Client: How does a binder grip a surface where acidic side chains, which are costly to strip of water, sit among tyrosines and aliphatic groups? The target is coenzyme PQQ synthesis protein D (PqqD) from Cecembia lonarensis, and the binder is a nanobody, numbered sequentially.

The target sequence is: MHKSIQKETMKVKAESVYRVQEERILFTELGDEGVIYDMGKNDYFSLNETYCSIFLKIRKGLGMAGIVQELVEEYAVDQATCEKEVRDVIQELMKRGFIHEVVA

The starting nanobody is: QVQLQESGGGLVQAGGSLRLSCAASGNISDFNPMGWYRQAPGKERELVAGIYRGGKTKYADSVKGRFTISRDNAKNTVYLQMNSLKPEDTAVYYCAVGSSILSLRESDMAYWGQGTQVTVSS

A model of the two together, with the target as the first chain:
């Protein structure tokens, strides 16, 4: 769906689902970290362990709520802190065009 | 505000052991994860061991089976037990705490200690 000339601030909802822009990027795991090569910009984006874990969960089909649940269960991270960082990471990945929201 | 103070470094013969301590001033319960890093002369600082909020641990391949990271909540202190030390372990060892929920990448650490020298003689 095309938006008008005015751009809305991207929002991350708990029920939202995302998909990787497979035709634009190449993803490589480097241990617990990763690298995205952005073929459109001919540039690299480094994924720390937090980014990499979230990216992989998006690629396997989890939405925000599922990502948070898995991270909290696996690492015993604080729920609110985890939600904020997952939200921030998803917003950045969308901003860079590496993922997009899928309307259910 | 968090301040970190390392101690326990020193000179030890190869095959020996040391235990490093990292005492935190302030509340470390919000940090996730915590780690020990080391820097040998002329080399980049590298992760040695990390411990996540839930107690999971991570180790550099070069130290697996020899080093153990742990924490003592009552003393607000994180430890690195270093056994079977080798001359290659000679470095300044730094304690750090992260601002990101999973990242042990050096650039994602929010607070650092001043470092403690470990020297392993052959």
């Amino acid at each position: 769906m095309h938006k008008s000339i005015q751009k809305e601030t991207m929002k991350v909802k708990a029920e939202s689902v995302y998909r990787v822009q497979e035709e634009r990027i190449l993803f490589t795991e480097l241990g617990d970290e990763g690298v995205i090569y952005d073929m459109g910009k001919n540039d690299y984006f480094s994924l720390n362990e937090t980014y990499c874990s979230i990216f992989l969960k998006i690629r396997k089909g989890l939405g925000m709520a599922g990502i948070v649940q898995e991270l909290v269960e696996e690492y015993a991270v604080d729920q609110a802190t985890c939600e904020k960082e997952v939200r921030d990471v998803i917003q950045e990945l969308m901003k860079r065009g590496f993922i997009h929201e899928v309307v259910a | 505000q968090v301040q970190l103070q390392e101690s326990g470094g020193g000179l030890v013969q190869a095959g020996g052991s040391l235990r490093l301590s990292c005492a935190a001033s302030g509340n470390i319960s919000d940090f996730n994860p915590m780690g020990w890093y080391r820097q040998a002369p002329g080399k980049e600082r590298e992760l040695v061991a990390g411990i996540y909020r839930g107690g999971k641990t991570k180790y550099a391949d070069s130290v697996k089976g020899r080093f153990t990271i742990s924490r003592d909540n009552a003393k607000n202190t994180v430890y690195l037990q270093m056994n079977s030390l080798k001359p290659e372990d000679t470095a300044v060892y730094y304690c750090a705490v992260g601002s990101s929920i999973l990242s042990l990448r050096e650039s994602d650490m929010a607070y650092w200690g001043q470092g403690t020298q470990v020297t392993v003689s052959s």

Consultant: Buried acids generally need charged or hydrogen-bonding partners, while nonpolar surfaces need a close fit. All structures and binding effects here are computed rather than measured. Each candidate is compared with the template, the best design so far.

Client: Do Ser100→Gly, Ser103→His and Arg105→Phe in CDR3 make a better or worse binder?

Consultant: Far worse, by prediction, with no reliable pose. In the template, Ser100 hydrogen-bonds to target Thr50 and Glu85, Ser103 touches target Asn48, and Arg105 forms a salt bridge with target Glu33. Glycine and phenylalanine cannot supply those polar side-chain interactions.

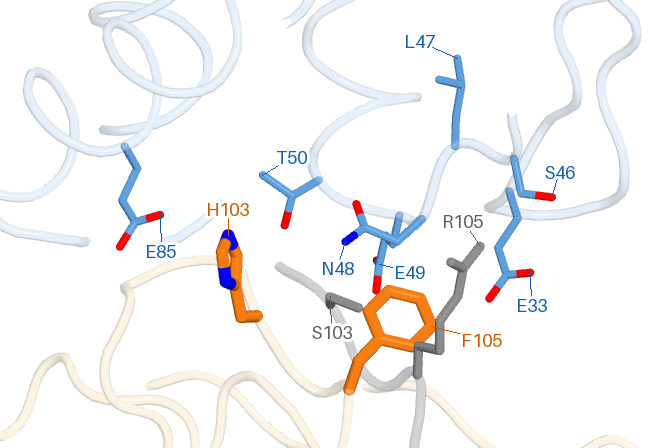
Arg105→Phe and Ser103→His near target Glu33 and Asn48, with old side chains gray, new ones orange and target residues blue. Dashes in these pictures mark polar contacts in a single prediction; only those that persist from model to model count as bonds in the text.

Client: What is the expected outcome of Ser103→Gln with Asp108→Gly, both in CDR3?

Consultant: Probably much weaker binding. Gln103 still touches target Asn48 but loses the backbone hydrogen bond to target Thr50, while Gly108 gives up aspartate's bond to Asn48. Binder Tyr52 also loses its bond to target Glu49, suggesting a wider disturbance.

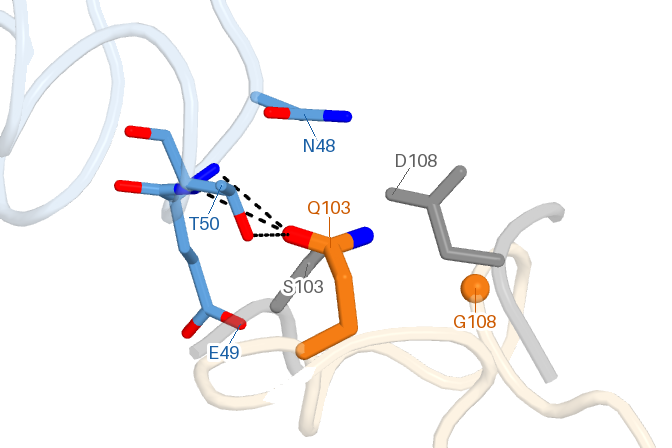
Ser103→Gln and Asp108→Gly near target Asn48 and Thr50.

Client: How do Arg53→Val, Lys56→Ser and Lys58→Asn in CDR2 change affinity?

Consultant: They probably lower it sharply, and the pose becomes uncertain. Arg53 lies against target Asp78, Lys56 against target Glu74 and Tyr75, and Lys58 pairs with target Asp32 and Glu49. Removing three positive charges from this acidic face is a plausible cause.

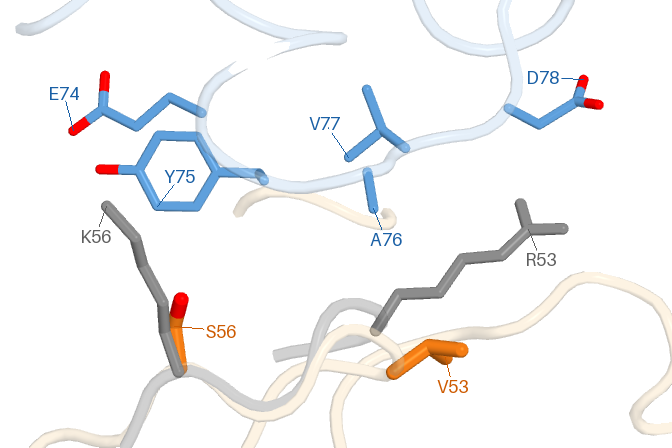
Lys56→Ser and Arg53→Val overlaid on the template pose, near target Glu74 and Asp78.

Client: Do Ser100→Arg, Ile101→Gly and Leu104→Ile in CDR3 hold the target more firmly?

Consultant: No, far less firmly in the prediction, with no dependable pose. Ile101 rests on target Thr50, Cys82 and Glu85, and glycine would leave that space empty. Ser100's hydrogen bonds are also at risk, whereas Leu104 only grazes target Glu49.

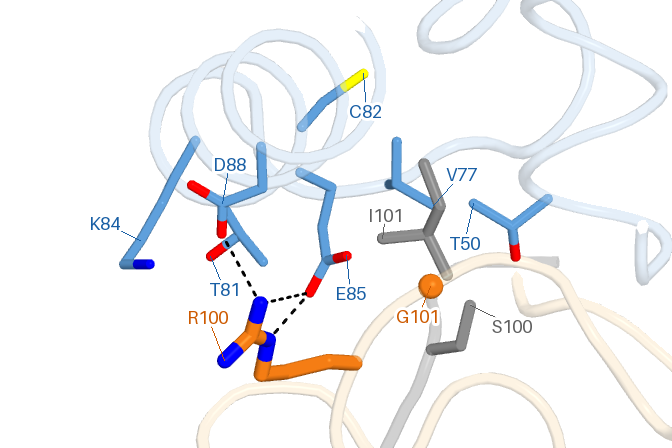
Ile101→Gly and Ser100→Arg near target Thr50, Cys82 and Glu85.

Client: Would Tyr52→Ser in CDR2, with Ser100→Thr and Ile101→Leu, be preferred?

Consultant: No, the template is predicted to bind far better, and this candidate finds no convincing pose. Tyr52 hydrogen-bonds to target Glu49 and leans on target Tyr75; serine is probably too short for both jobs. The milder CDR3 mutations may contribute too.

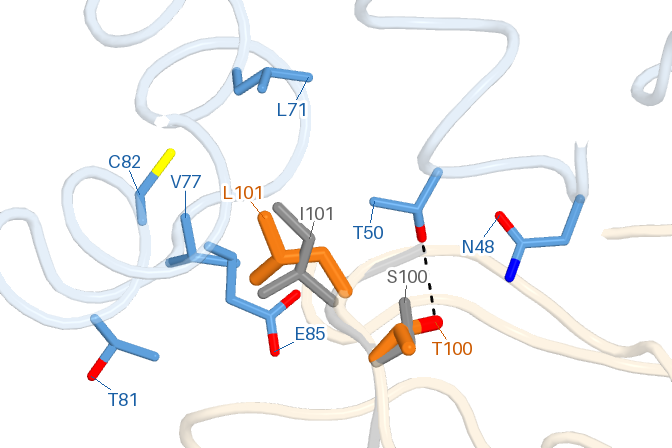
Ile101→Leu and Ser100→Thr near target Thr50 and Glu85.

Client: Is the binder better or worse with Lys58→Ile and, in CDR3, Leu102→Met?

Consultant: Much worse in the model, without a trustworthy pose. Isoleucine cannot replace Lys58's two salt bridges. Leu102 nestles against target Glu49, Thr50 and Tyr75, where the longer methionine may fit poorly.

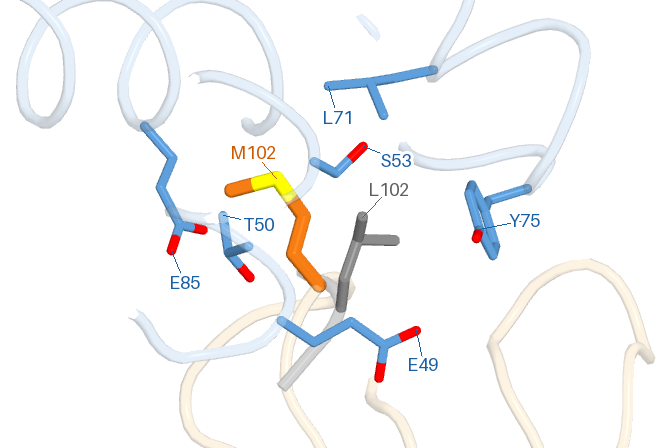
Leu102→Met overlaid on the template pose, near target Glu49, Thr50 and Tyr75.

Client: What should we expect from Ser103→Gln with Leu104→Lys?

Consultant: Probably greatly diminished binding, with the pose unresolved. Leu104 has little contact to lose. Ser103 sits against target Asn48, and glutamine here has now accompanied two losses, so space may be tight.

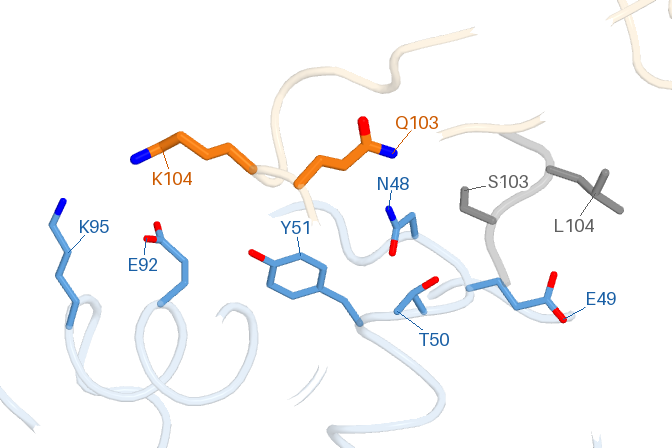
Ser103→Gln and Leu104→Lys overlaid on the template pose, near target Asn48 and Glu49.

Client: What happens to affinity with Asn32→Trp in CDR1, Lys58→Ala and Asp108→Gln?

Consultant: It probably falls steeply, and no pose is credible. Binder Asn32 has no stable contact, but alanine removes Lys58's charge, and glutamine may disturb Asp108's bond to target Asn48.

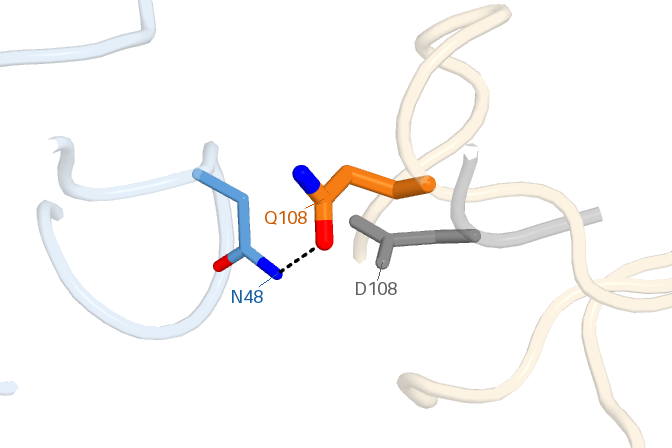
Asp108→Gln beside target Asn48.

Client: Is the grip firmer with Lys56→Pro, Ile101→Pro and Ser103→Lys?

Consultant: No, it is predicted to be far looser, with no settled pose. Proline lacks the backbone NH with which residue 101 can bond to target Glu85. Lys56's packing on target Tyr75 and Ser103's on target Asn48 are also at stake.

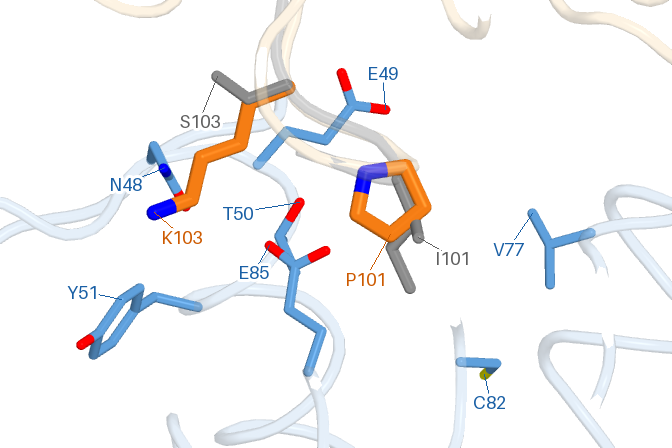
Ile101→Pro and Ser103→Lys overlaid on the template pose, near target Asn48 and Glu85.

Client: Would Gly54→Ser in CDR2, with Ile101→Phe and Leu102→Ala, beat the template?

Consultant: Yes, it is predicted to bind better and becomes the template. Phe101 keeps the backbone bond to target Glu85 and newly reaches target Ile54, Leu71, Tyr75 and Val77, a largely nonpolar patch suited to a ring. Ala102 retains leucine's contacts and may make room for that ring. Ser54 trades a backbone bond to Tyr75 for packing, and Ser100 loses its bond to Glu85. No mutation earns the credit alone.

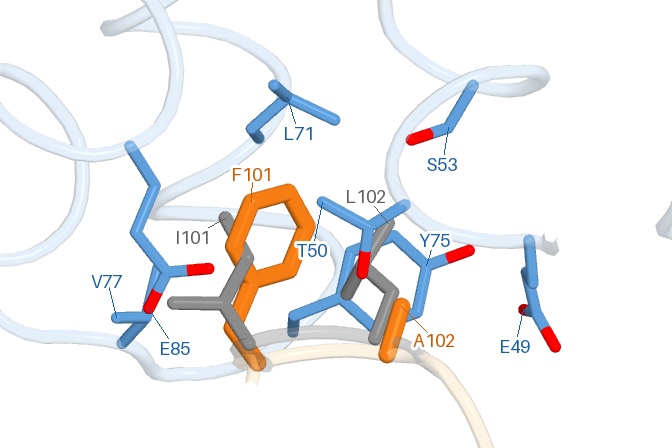
Ile101→Phe and Leu102→Ala near target Thr50, Leu71, Tyr75 and Val77.

Client: Do Ser100→Tyr and Leu104→Phe make a better or worse binder?

Consultant: A better one, by prediction, and both carry forward. Tyr100 gives up serine's hydrogen bond to target Thr50 but lies against both Thr50 and target Tyr51, plausibly covering more surface. Binder Ala102 gains a backbone-to-backbone bond with Thr50 as Ser103 loses its own backbone bond there. Residue 104 has no lasting contact before or after, so its role is unclear.

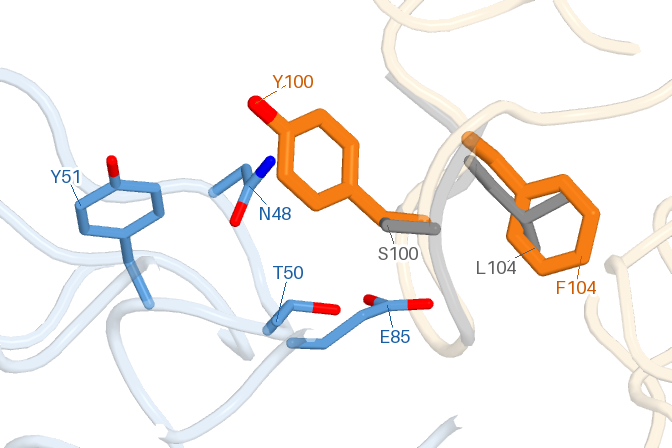
Ser100→Tyr and Leu104→Phe near target Thr50 and Tyr51.

Client: What outcome is expected for Tyr52→Lys with Tyr100→Phe?

Consultant: Probably much poorer binding, with no reliable pose. Phenylalanine keeps the ring that meets target Tyr51, so suspicion falls more on Tyr52. Lysine could pair with target Glu49 but offers no ring to rest on target Tyr75.

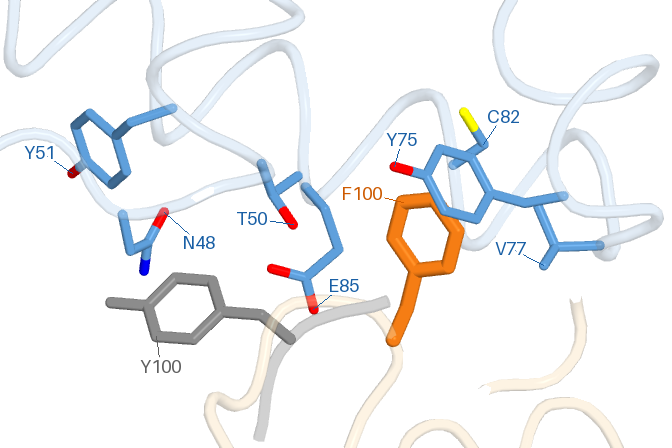
Tyr100→Phe near target Thr50 and Tyr51.

Client: How do Ser103→His and Arg105→Tyr affect affinity?

Consultant: They probably cut it severely, leaving the pose in doubt. Arg105 pairs with target Glu33 and hydrogen-bonds to target Ser46 and the Leu47 backbone, a network tyrosine is unlikely to reproduce. Histidine may also crowd target Asn48.

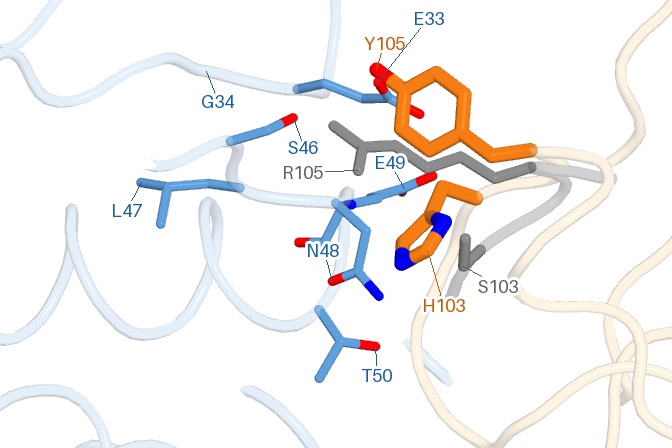
Arg105→Tyr and Ser103→His overlaid on the template pose, near target Glu33, Ser46 and Asn48.

Client: Is the target held more firmly with Lys56→Asn, Phe101→Ser and Arg105→Val?

Consultant: No, much less firmly in the model, which yields no dependable pose. Lys56 no longer has a stable contact, but serine would vacate Phe101's nonpolar patch, and valine cannot make Arg105's salt bridge.

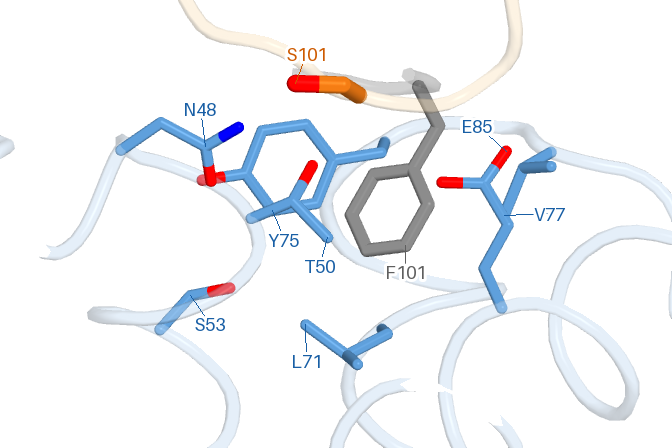
Phe101→Ser overlaid on the template pose, near target Leu71, Tyr75 and Val77.

Client: Would Phe31→Val in CDR1, with Ser54→Gly and Ala102→Met, be preferred?

Consultant: No, the template is predicted to bind far better. Val31 and Gly54 only brush target Asp78 and Tyr75, respectively, where their predecessors pack. Met102 reaches target Ile54 and Leu71 but loses the backbone bonds to target Thr50. Binder Phe101 slips off Thr50 and Tyr100 off target Tyr51, suggesting that methionine displaces the loop.

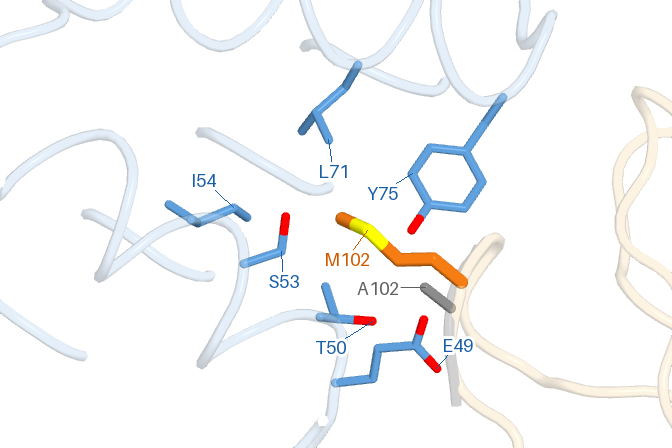
Ala102→Met near target Thr50, Ile54 and Leu71.

Client: Is it a better or worse binder with Asp30→Asn and Pro33→Ala in CDR1, plus Gly98→Ser in CDR3?

Consultant: Better, by prediction, making this the template. None of these positions contacts the target steadily, before or after. Elsewhere, binder Asn32 now touches target Val77, Arg53 bonds to the backbone of target Ala76, and Ser54 gains a backbone bond with target Tyr75. The loops may settle differently, and shedding a negative charge may suit the acidic target.

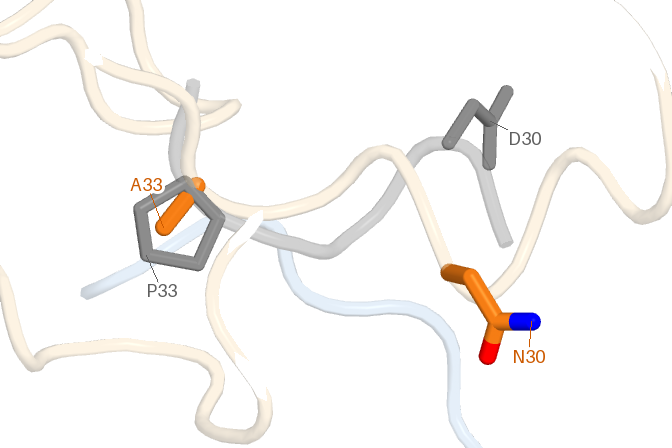
Asp30→Asn and Pro33→Ala, with the old binder overlaid on the new pose and no target residue close enough to draw.

Client: What is the expected result of Asn32→Glu with Asp108→Glu?

Consultant: Probably far weaker binding, with no convincing pose. Glu32 would put a charge beside nonpolar target Val77, near acidic target Asp78. Glu108 keeps its charge but may be too long to bond with target Asn48.

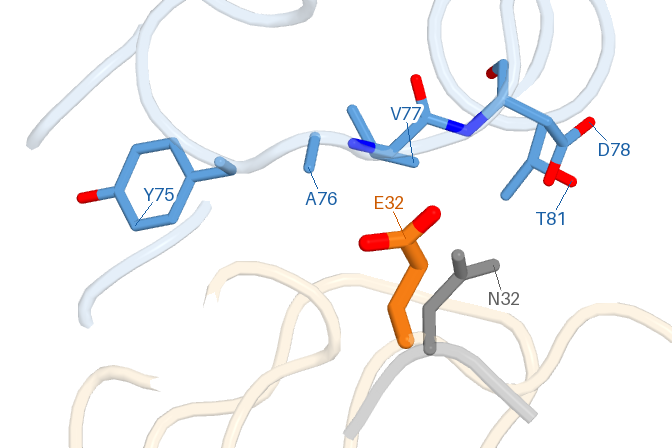
Asn32→Glu overlaid on the template pose, near target Val77 and Asp78.

Client: How do Tyr52→Lys, Ser54→Gly and Phe101→Gly change affinity?

Consultant: They probably lower it drastically, and the pose is unresolved. All three original residues rest on target Tyr75, so losing two rings and the serine would strip away much of its cover.

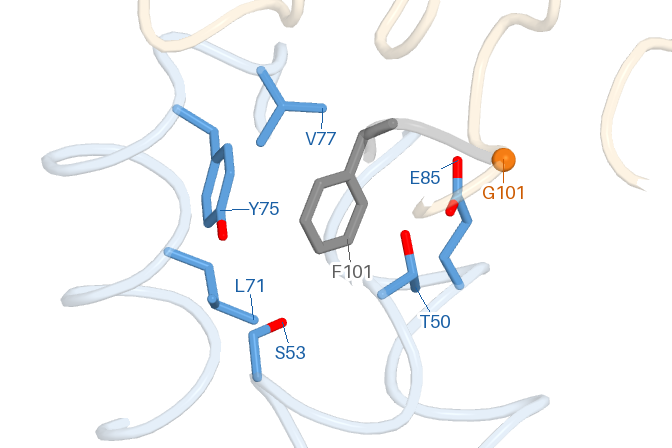
Phe101→Gly overlaid on the template pose, near target Leu71, Tyr75 and Val77.

Client: Which design is best overall?

Consultant: The one combining Asp30→Asn, Pro33→Ala, Gly54→Ser, Gly98→Ser, Ser100→Tyr, Ile101→Phe, Leu102→Ala and Leu104→Phe. It is predicted to bind far better than the starting nanobody, with a confidently modelled interface.

Its sequence is: QVQLQESGGGLVQAGGSLRLSCAASGNISNFNAMGWYRQAPGKERELVAGIYRSGKTKYADSVKGRFTISRDNAKNTVYLQMNSLKPEDTAVYYCAVSSYFASFRESDMAYWGQGTQVTVSS

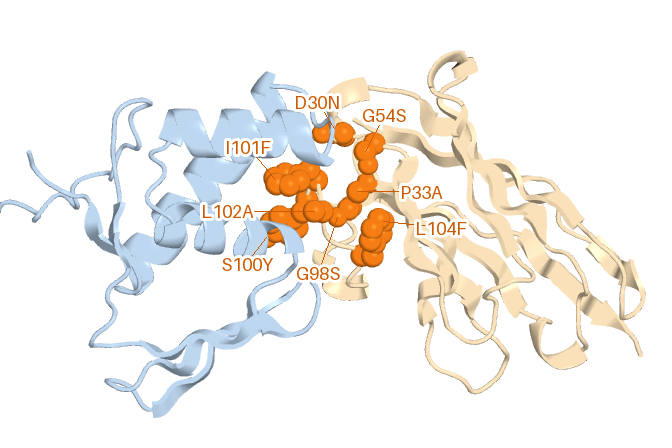
The final complex, with the target pale blue, the binder pale orange and side chains differing from the start as orange spheres.

Client: What does this target want from a binder?

Consultant: The predictions favor an aromatic core with polar anchors around it, though mutations always come in groups, so individual roles are inferred. In CDR3, they favor Phe101 against target Leu71, Tyr75 and Val77, a small Ala102 whose backbone bonds to target Thr50, and Tyr100 against target Tyr51. In CDR2, Tyr52 and Ser54 cover target Tyr75, with Tyr52 also bonding to target Glu49.

The favored anchors are Lys58 for target Asp32 and Glu49, Arg105 for target Glu33, and the short Ser103 and Asp108 at target Asn48. The predictions argue against removing those positive charges, replacing the ring at 52, putting glycine, serine or proline at 101, or placing methionine at 102 or bulkier side chains at 103.